# Mutations at the interface of a minibinder designed against PhnH

The binder covers a largely helical surface of PhnH, a protein of the phosphonate C-P lyase system from Pseudomonadota. Exposed nonpolar side chains form the middle of this surface, with charged residues and proline-rich loops around them.

Target sequence: MKHECIWLADVQQRVFRELVEAFSRPGEVRDLTPWLDGATAQRAVLATLMDGETTLADPHARLGAADWPLLQARIGTAEDARYVVADGRRAPGFEPALGTLESPESGATLLIEVAAVGSGPLALELAGPGIDGPGIDGRRELRLDGLHPDWLLRRADWTAGFPLGVDILFTDATRIVALPRTTRAAPMGNPPT

Starting binder, 63 residues: SEEYEEMIEELKKLLEEVDDDDEFLKDLIEDMIDKMKEMGENPLVLIIFDFFIRFVKRKMRRR

A model of the two together, with the target as the first chain:
Amino acid sequence: MKHECIWLADVQQRVFRELVEAFSRPGEVRDLTPWLDGATAQRAVLATLMDGETTLADPHARLGAADWPLLQARIGTAEDARYVVADGRRAPGFEPALGTLESPESGATLLIEVAAVGSGPLALELAGPGIDGPGIDGRRELRLDGLHPDWLLRRADWTAGFPLGVDILFTDATRIVALPRTTRAAPMGNPPT
Amino acid sequence: SEEYEEMIEELKKLLEEVDDDDEFLKDLIEDMIDKMKEMGENPLVLIIFDFFIRFVKRKMRRR
Repeated sequence: MKHECIWLADVQQRVFRELVEAFSRPGEVRDLTPWLDGATAQRAVLATLMDGETTLADPHARLGAADWPLLQARIGTAEDARYVVADGRRAPGFEPALGTLESPESGATLLIEVAAVGSGPLALELAGPGIDGPGIDGRRELRLDGLHPDWLLRRADWTAGFPLGVDILFTDATRIVALPRTTRAAPMGNPPT
Repeated sequence: SEEYEEMIEELKKLLEEVDDDDEFLKDLIEDMIDKMKEMGENPLVLIIFDFFIRFVKRKMRRR
């Protein structure tokens, strides 16, 4: 019986370095394929970030009973957990923790799986810090496939009271991209003719 | 700001506490200090710092 590589300490350190880069450059797509060995990107991110001191909510039943002992996270509700794992094709159906003024970093991080990161019919114009490099404001296009439209509608409300808000990591099977609360995001549509 | 300087000092303290032979974790912390200096007092620093510190402290507890 094979043991997944994503639980190896050296793999988790590599995935973690990719996560730091993704959040430092919002909207930049990063490919985790070298570290996955058949696991999904969402699973690798969970394996990297979860421990016994973190709370994780699974409102869309992404995880089975066998996953929880491996992750070792404390089970939380979607409304109070520090991490929420979600299926992007479904509407959120919850209101996440937004943090406090004393500890804005306690707002939830949403790990949202989509069908494709970097391609697809949804085009977003992103603007904000880090897009053109660490500490550098910029603009960038991000394409996604398989994201229920309520996610962006609710995100607009969740991040309206900066510094409170949530941070999003989108994953597909192999790729990640970050959309932290600091990033302004607007659909780039073709208006009807 | 005082909050930003405290974050840098916490990373420097962790760097001193990492096992001398754990080159990957030492490099990770040094790169994070450099990244924070490049980013300056940028709101992204707060987000990244939180999950960075949690990850590093977890890895330091493992033996």

The binder's helix 2 lies along target residues Q13 to S24, while its helix 3 runs from the target's proline-rich loops across F23 and F16 to Q12. All structures and binding effects described here are computed, and none has been checked by experiment. Each step mutates the parent sequence, meaning the best design so far, and is compared with it.

## Step 1: F24Y

Binder F24, in helix 2, rests against target Q13 and R14. With tyrosine here, predicted binding is about the same, and the parent sequence stays. Y24 keeps the Q13 contact and trades R14 for a hydrogen bond to target R17, apparently an even exchange.

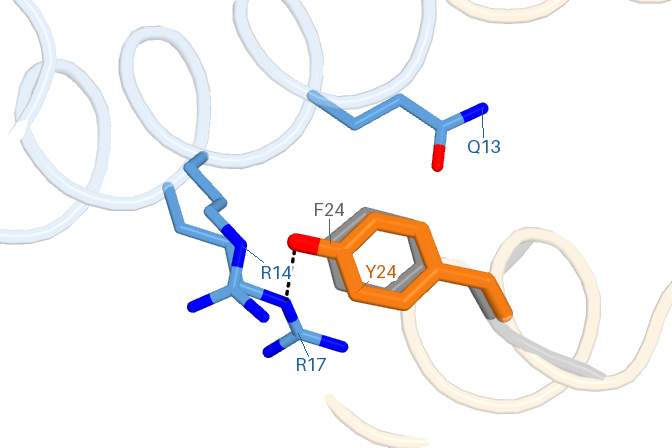
F24Y beside target Q13, R14 and R17, with the old side chain gray, the new one orange and target residues blue. Each close-up shows one of several predicted models, with close polar atoms joined by dashes; a bond that most other predictions lack is treated as absent in the text.

## Step 2: P43N and I47G

In binder helix 3, P43 touches target F162, and I47 lies against target F23 and D167. The double mutant is predicted to bind more weakly and is dropped. N43 contacts target P129 instead, while G47 only grazes target E105. Glycine leaves F23 less covered and tends to destabilize helices, a plausible cause, although P43N may also contribute.

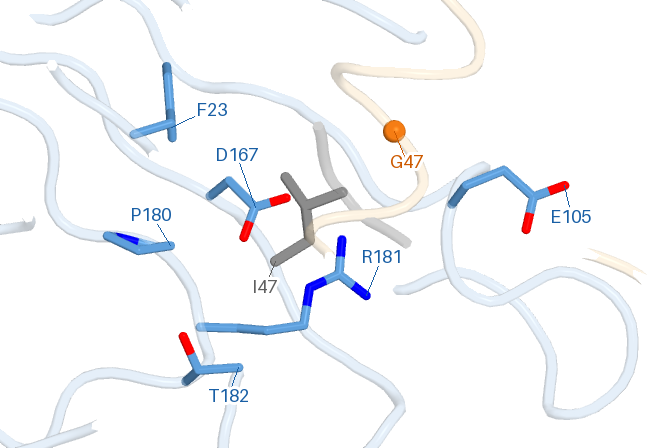
I47G with target F23, E105, D167 and P180.

## Step 3: R54E

Binder R54, in helix 3, sits close to the like-charged target R82. Reversing its charge leaves predicted binding essentially unchanged, so the mutation is not kept. E54 forms a salt bridge with R82 and a hydrogen bond to target Y83, but binder F55 and R58 lose contacts, which may cancel the gain.

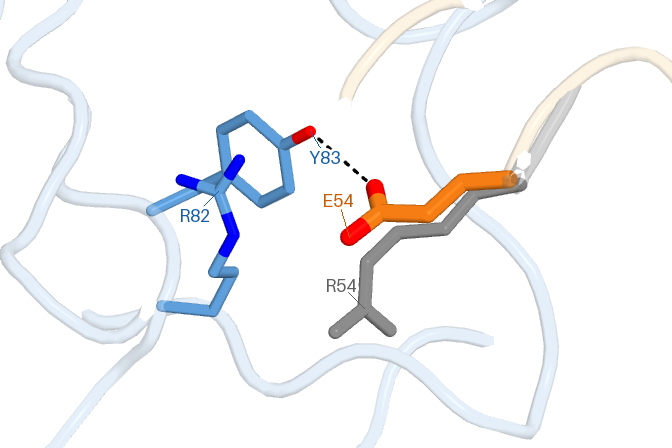
R54E with target R82 and Y83.

## Step 4: N42D

Binder N42, in the loop before helix 3, lightly brushes target P129 and G135. The aspartate variant is predicted to bind more tightly and becomes the parent sequence. D42 remains peripheral, now also skimming target G130, while binder E38 gains contact with target P134. These small changes explain little; aspartate may favor the start of helix 3, where negative charge suits the helix dipole.

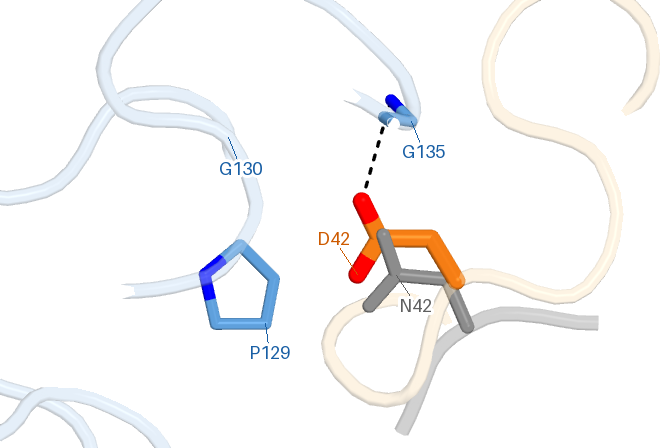
N42D with target P129, G130 and G135.

## Step 5: F51M and K59Q

In binder helix 3, F51 lies against target F16 and F23, and K59 hydrogen-bonds to target Q12. Together the mutations give a design predicted to bind more tightly, and both are carried forward. M51 retains the phenylalanine contacts and reaches target L49, Q59 hydrogen-bonds to target Q13, and binder R62 engages target W7 and A9. Flexible methionine may fit this nonpolar patch better than a rigid ring, but neither mutation can be credited separately.

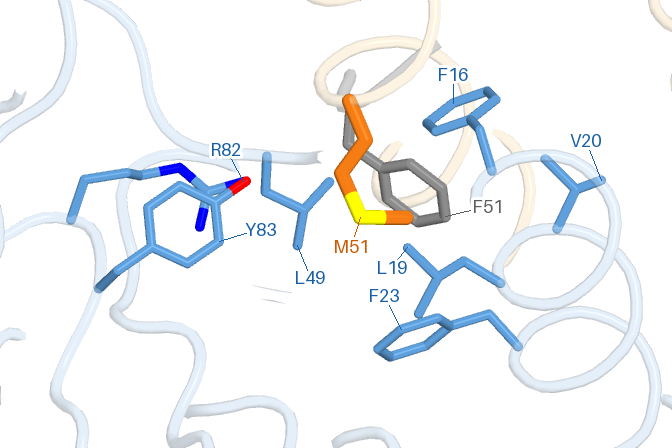
F51M with target F16, F23 and L49.

## Step 6: R54N

In the current parent sequence, binder R54 has only glancing contact with target D51, E53 and T54. Asparagine makes no appreciable difference to predicted binding and is not adopted. N54 merely skirts target D51 and R82. With positive, negative and neutral side chains performing alike, this position seems to contribute little.

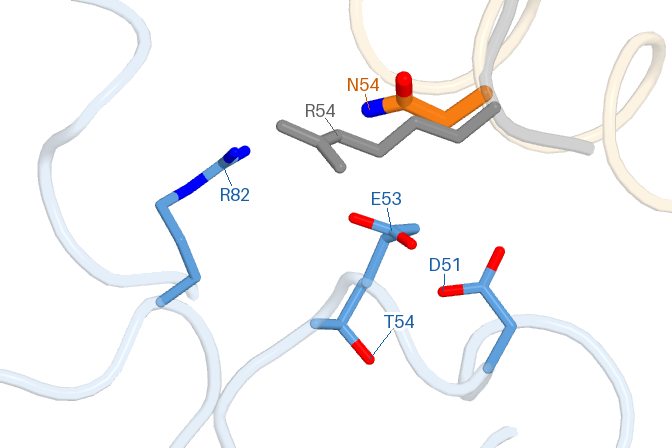
R54N with target D51, E53, T54 and R82.

## Step 7: F52T

Binder F52, in helix 3, leans on target F16. The threonine variant is predicted to bind more tightly and takes over as the parent sequence. T52 itself hardly reaches F16, but binder L28 and M32 now contact that ring, and binder D31 settles against target R17. Removing bulk probably lets helix 2 sit closer, outweighing contacts lost by binder P43 and I48.

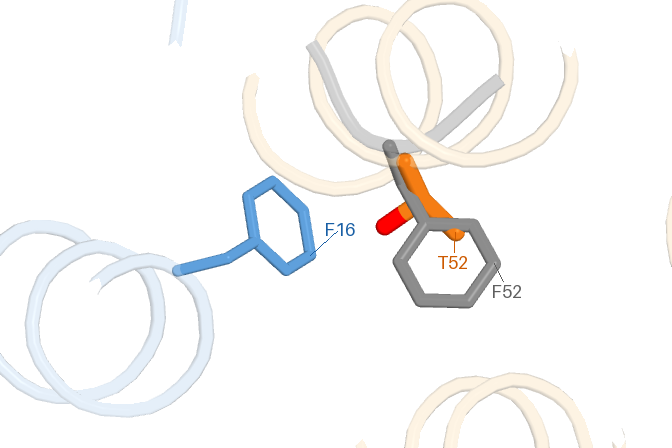
F52T with target F16.

## Step 8: L28Y

Binder L28, in helix 2, nestles against target F16 and R17. With tyrosine, the design is predicted to bind much more weakly, and leucine stays. Y28 touches the same residues, but binder M32 loses target F16 and binder Q59 loses a hydrogen bond to target Q12. The larger ring may wedge the surfaces apart.

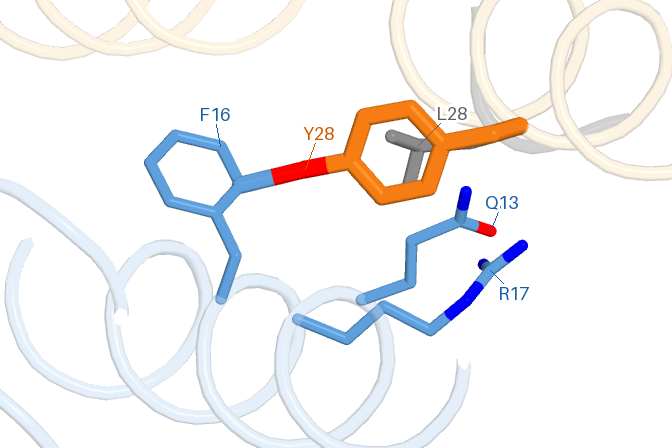
L28Y with target Q13, F16 and R17.

## Step 9: K35E and L46M

Binder K35, in helix 2, touches target V20, hydrogen-bonds to S24 and forms a salt bridge with E21, although target R25 is also near. Binder L46, in helix 3, contacts target E105. The pair is predicted to bind much more weakly and is discarded. E35 keeps the hydrogen bond but loses V20 and places negative charge beside E21, and other helix 2 contacts fall away. M46 adds target P104. The charge reversal is the likelier cause, though it is not tested alone.

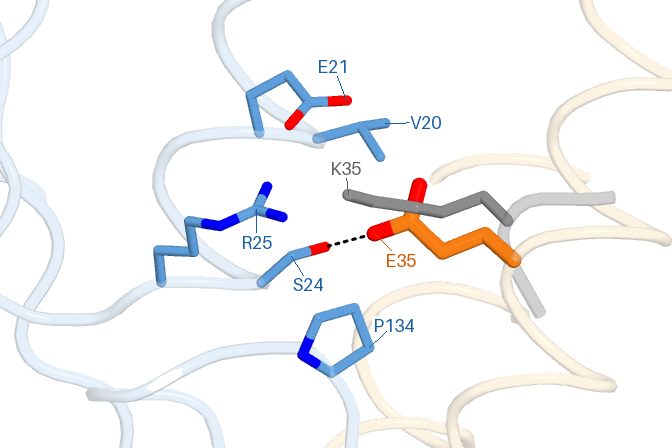
K35E with target V20, E21, S24 and R25.

## Step 10: R62Q

Near the binder's C-terminus, R62 touches target A9 and hydrogen-bonds to Q12 and the W7 backbone. Predicted binding is comparable with glutamine, and arginine is retained. Q62 gives up those interactions and only brushes Q12, suggesting that bonds made by this probably mobile helix end are worth little.

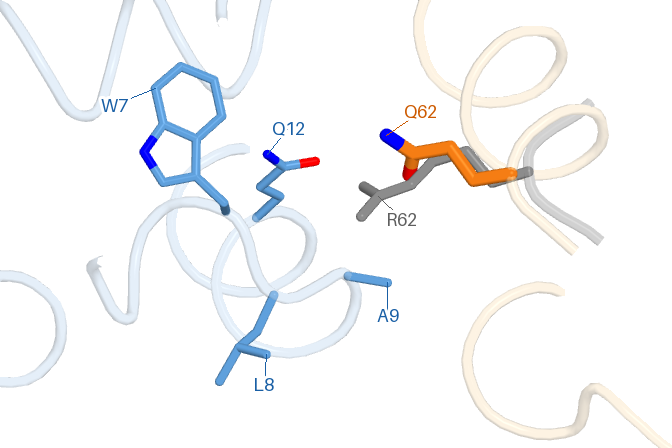
R62Q with target W7, A9 and Q12.

## Step 11: I47V and D50T

Binder I47 contacts target F23 and D167, while binder D50, a helical turn away, touches target E105 and forms a salt bridge with R82. This variant is predicted to bind more weakly and is set aside. V47 keeps F23 but no longer reaches D167, and T50 keeps E105 but loses the salt bridge. Either loss could matter, as could the lower helix propensity of the new residues.

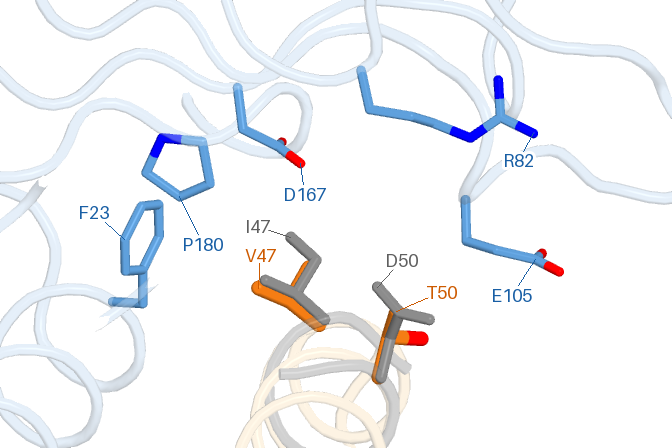
I47V and D50T with target F23, R82, E105 and D167.

## Step 12: I47K and R58K

Binder I47 again starts against target F23 and D167. Further along helix 3, R58 hydrogen-bonds to target Q12 and the backbone of A47, T48 and M50. The design with both lysines is predicted to bind more tightly and becomes the parent sequence. K47 still covers F23, adding a salt bridge with D167 and a hydrogen bond to target T109, while K58 preserves the arginine's hydrogen bonds. Lysine's nonpolar stem and charged tip plausibly suit the mixed surface facing position 47, but the two mutations are not separated.

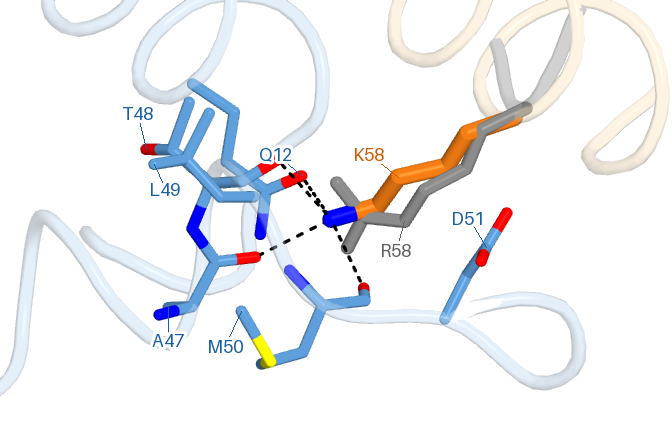
R58K with target Q12, A47, T48 and M50.

## Step 13: L28E

Binder L28 now contacts target Q13, F16 and R17. Glutamate yields a design predicted to bind more weakly, so the parent sequence stands. E28 gains a salt bridge with R17 but loses Q13 and brings charge next to F16, probably at a cost in desolvation. Taken with the tyrosine result, this points to a site suited to a medium-sized nonpolar residue.

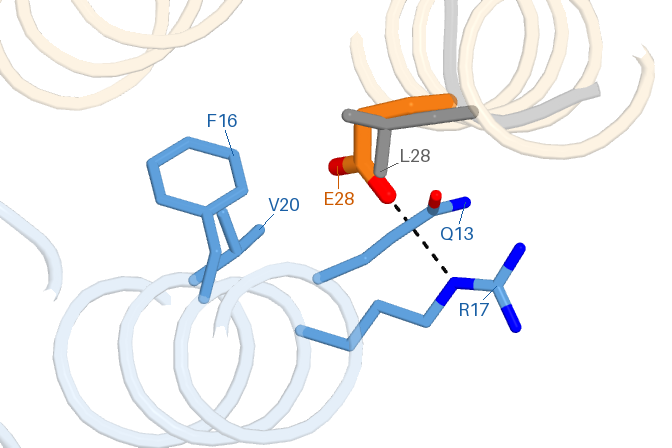
L28E with target Q13, F16 and R17.

## Step 14: E6R

Binder E6, in helix 1, makes no lasting contact with the target. The arginine variant is predicted to bind about as well and is not carried forward. R6 likewise stays clear of the target, which presumably explains the indifference to charge.

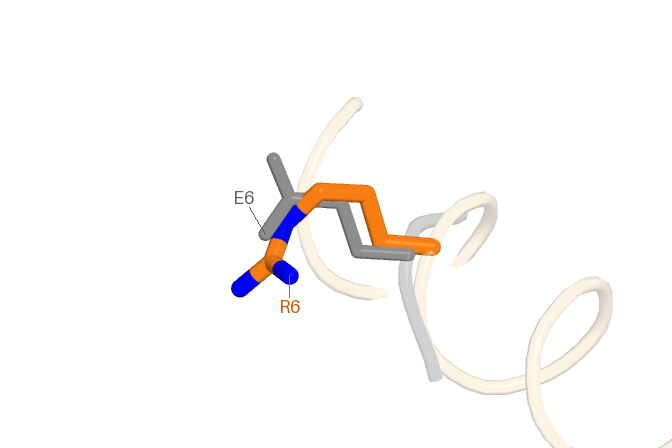
E6R, with no target residue close enough to be drawn.

## Step 15: D27Q and D50L

Binder D27, in helix 2, grazes target R17, and binder D50 pairs with target R82 beside E105. Predicted binding scarcely moves, and neither mutation is kept. Q27 remains marginal, while L50 loses the salt bridge but still touches E105. Removing a negative charge beside E105 may offset that loss.

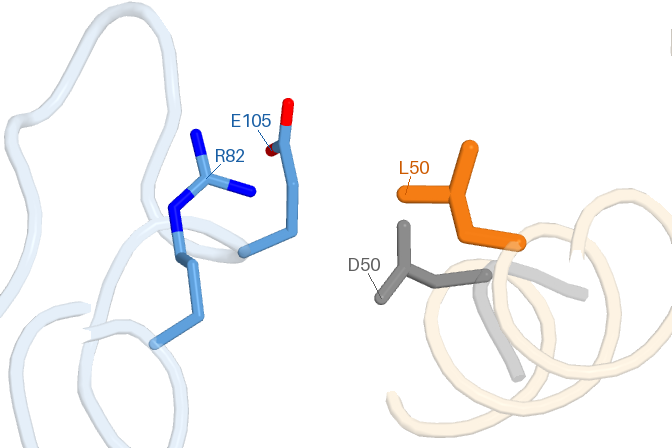
D50L with target R82 and E105.

## Step 16: I53V

Binder I53 belongs to helix 3 but has no persistent target contact. Shortening it to valine has no clear effect on predicted binding, and isoleucine remains. V53 also stays off the interface, so the missing methyl group probably matters little.

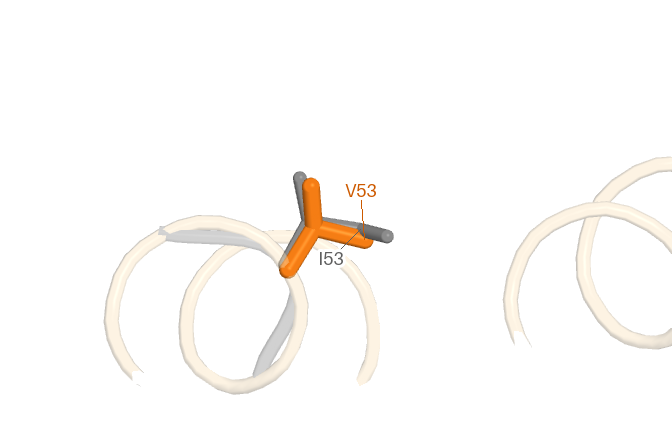
I53V, with no target residue near enough to be shown.

## Step 17: D50L and R62Q

These mutations replace binder D50, the partner of target R82, and binder R62, which contacts target W7, A9 and Q12. The combination is predicted to bind about as tightly as the parent sequence and is not adopted. L50 retains only E105, and Q62 just skims A9 and Q12. The lost polar interactions again appear dispensable, which hints that I47V mattered in step 11, although threonine and leucine need not behave alike at position 50.

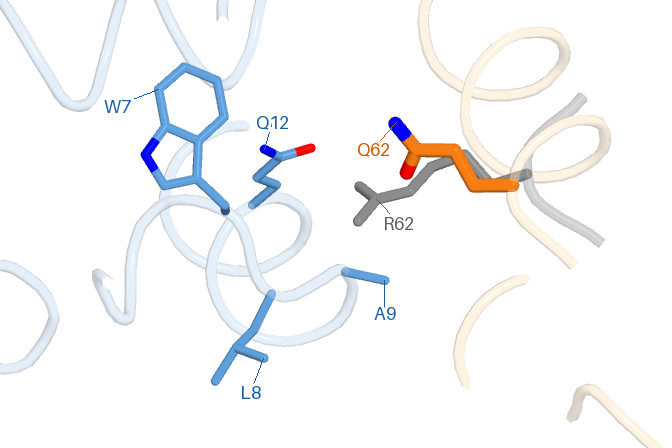
R62Q with target W7, A9 and Q12.

## The resulting design

The best design carries N42D, I47K, F51M, F52T, R58K and K59Q. It is predicted to bind much more tightly than the starting binder, and its interface is modeled with confidence.

Final sequence: SEEYEEMIEELKKLLEEVDDDDEFLKDLIEDMIDKMKEMGEDPLVLKIFDMTIRFVKKQMRRR

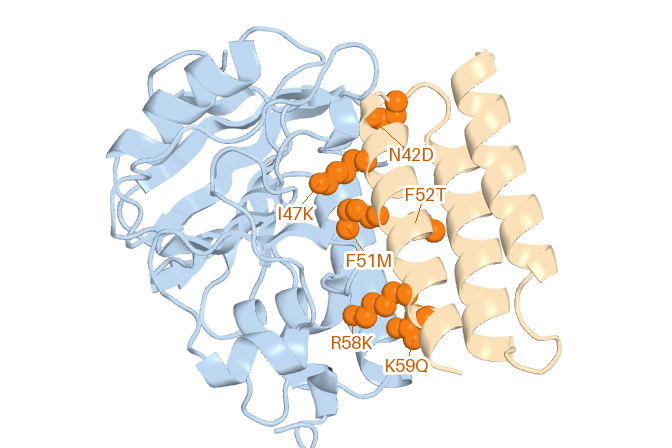
The whole final complex, with the target pale blue, the binder pale orange and side chains that differ from the start as orange spheres.

## What the target wants from a binder

The predictions favor well-fitted nonpolar cover for target F16, V20 and F23, supplied by binder L28, M32, I48, M51 and F55. Leucine is preferred at binder position 28, and the smaller threonine over phenylalanine at 52. Binder M39, P43 and L44 cover the target's proline-rich loops, with aspartate favored at nearby position 42.

Around this core, the models favor lysines at binder position 35, facing target E21, and at 47, reaching past F23 to D167. They also retain a long basic residue at 58 for the target backbone around T48, and the binder's D31 salt bridge with target R17. The evidence for positions 35, 47, 51, 58 and 59 comes only from paired mutations.

The predictions argue against a bulky ring or an acid at binder position 28 and, less directly, against an acid at 35 or a shortened side chain at 47. Binder positions 6, 24, 27, 50, 53, 54 and 62 accept at least some substitutions with little predicted change, and a new salt bridge or hydrogen bond is not by itself enough to improve predicted binding.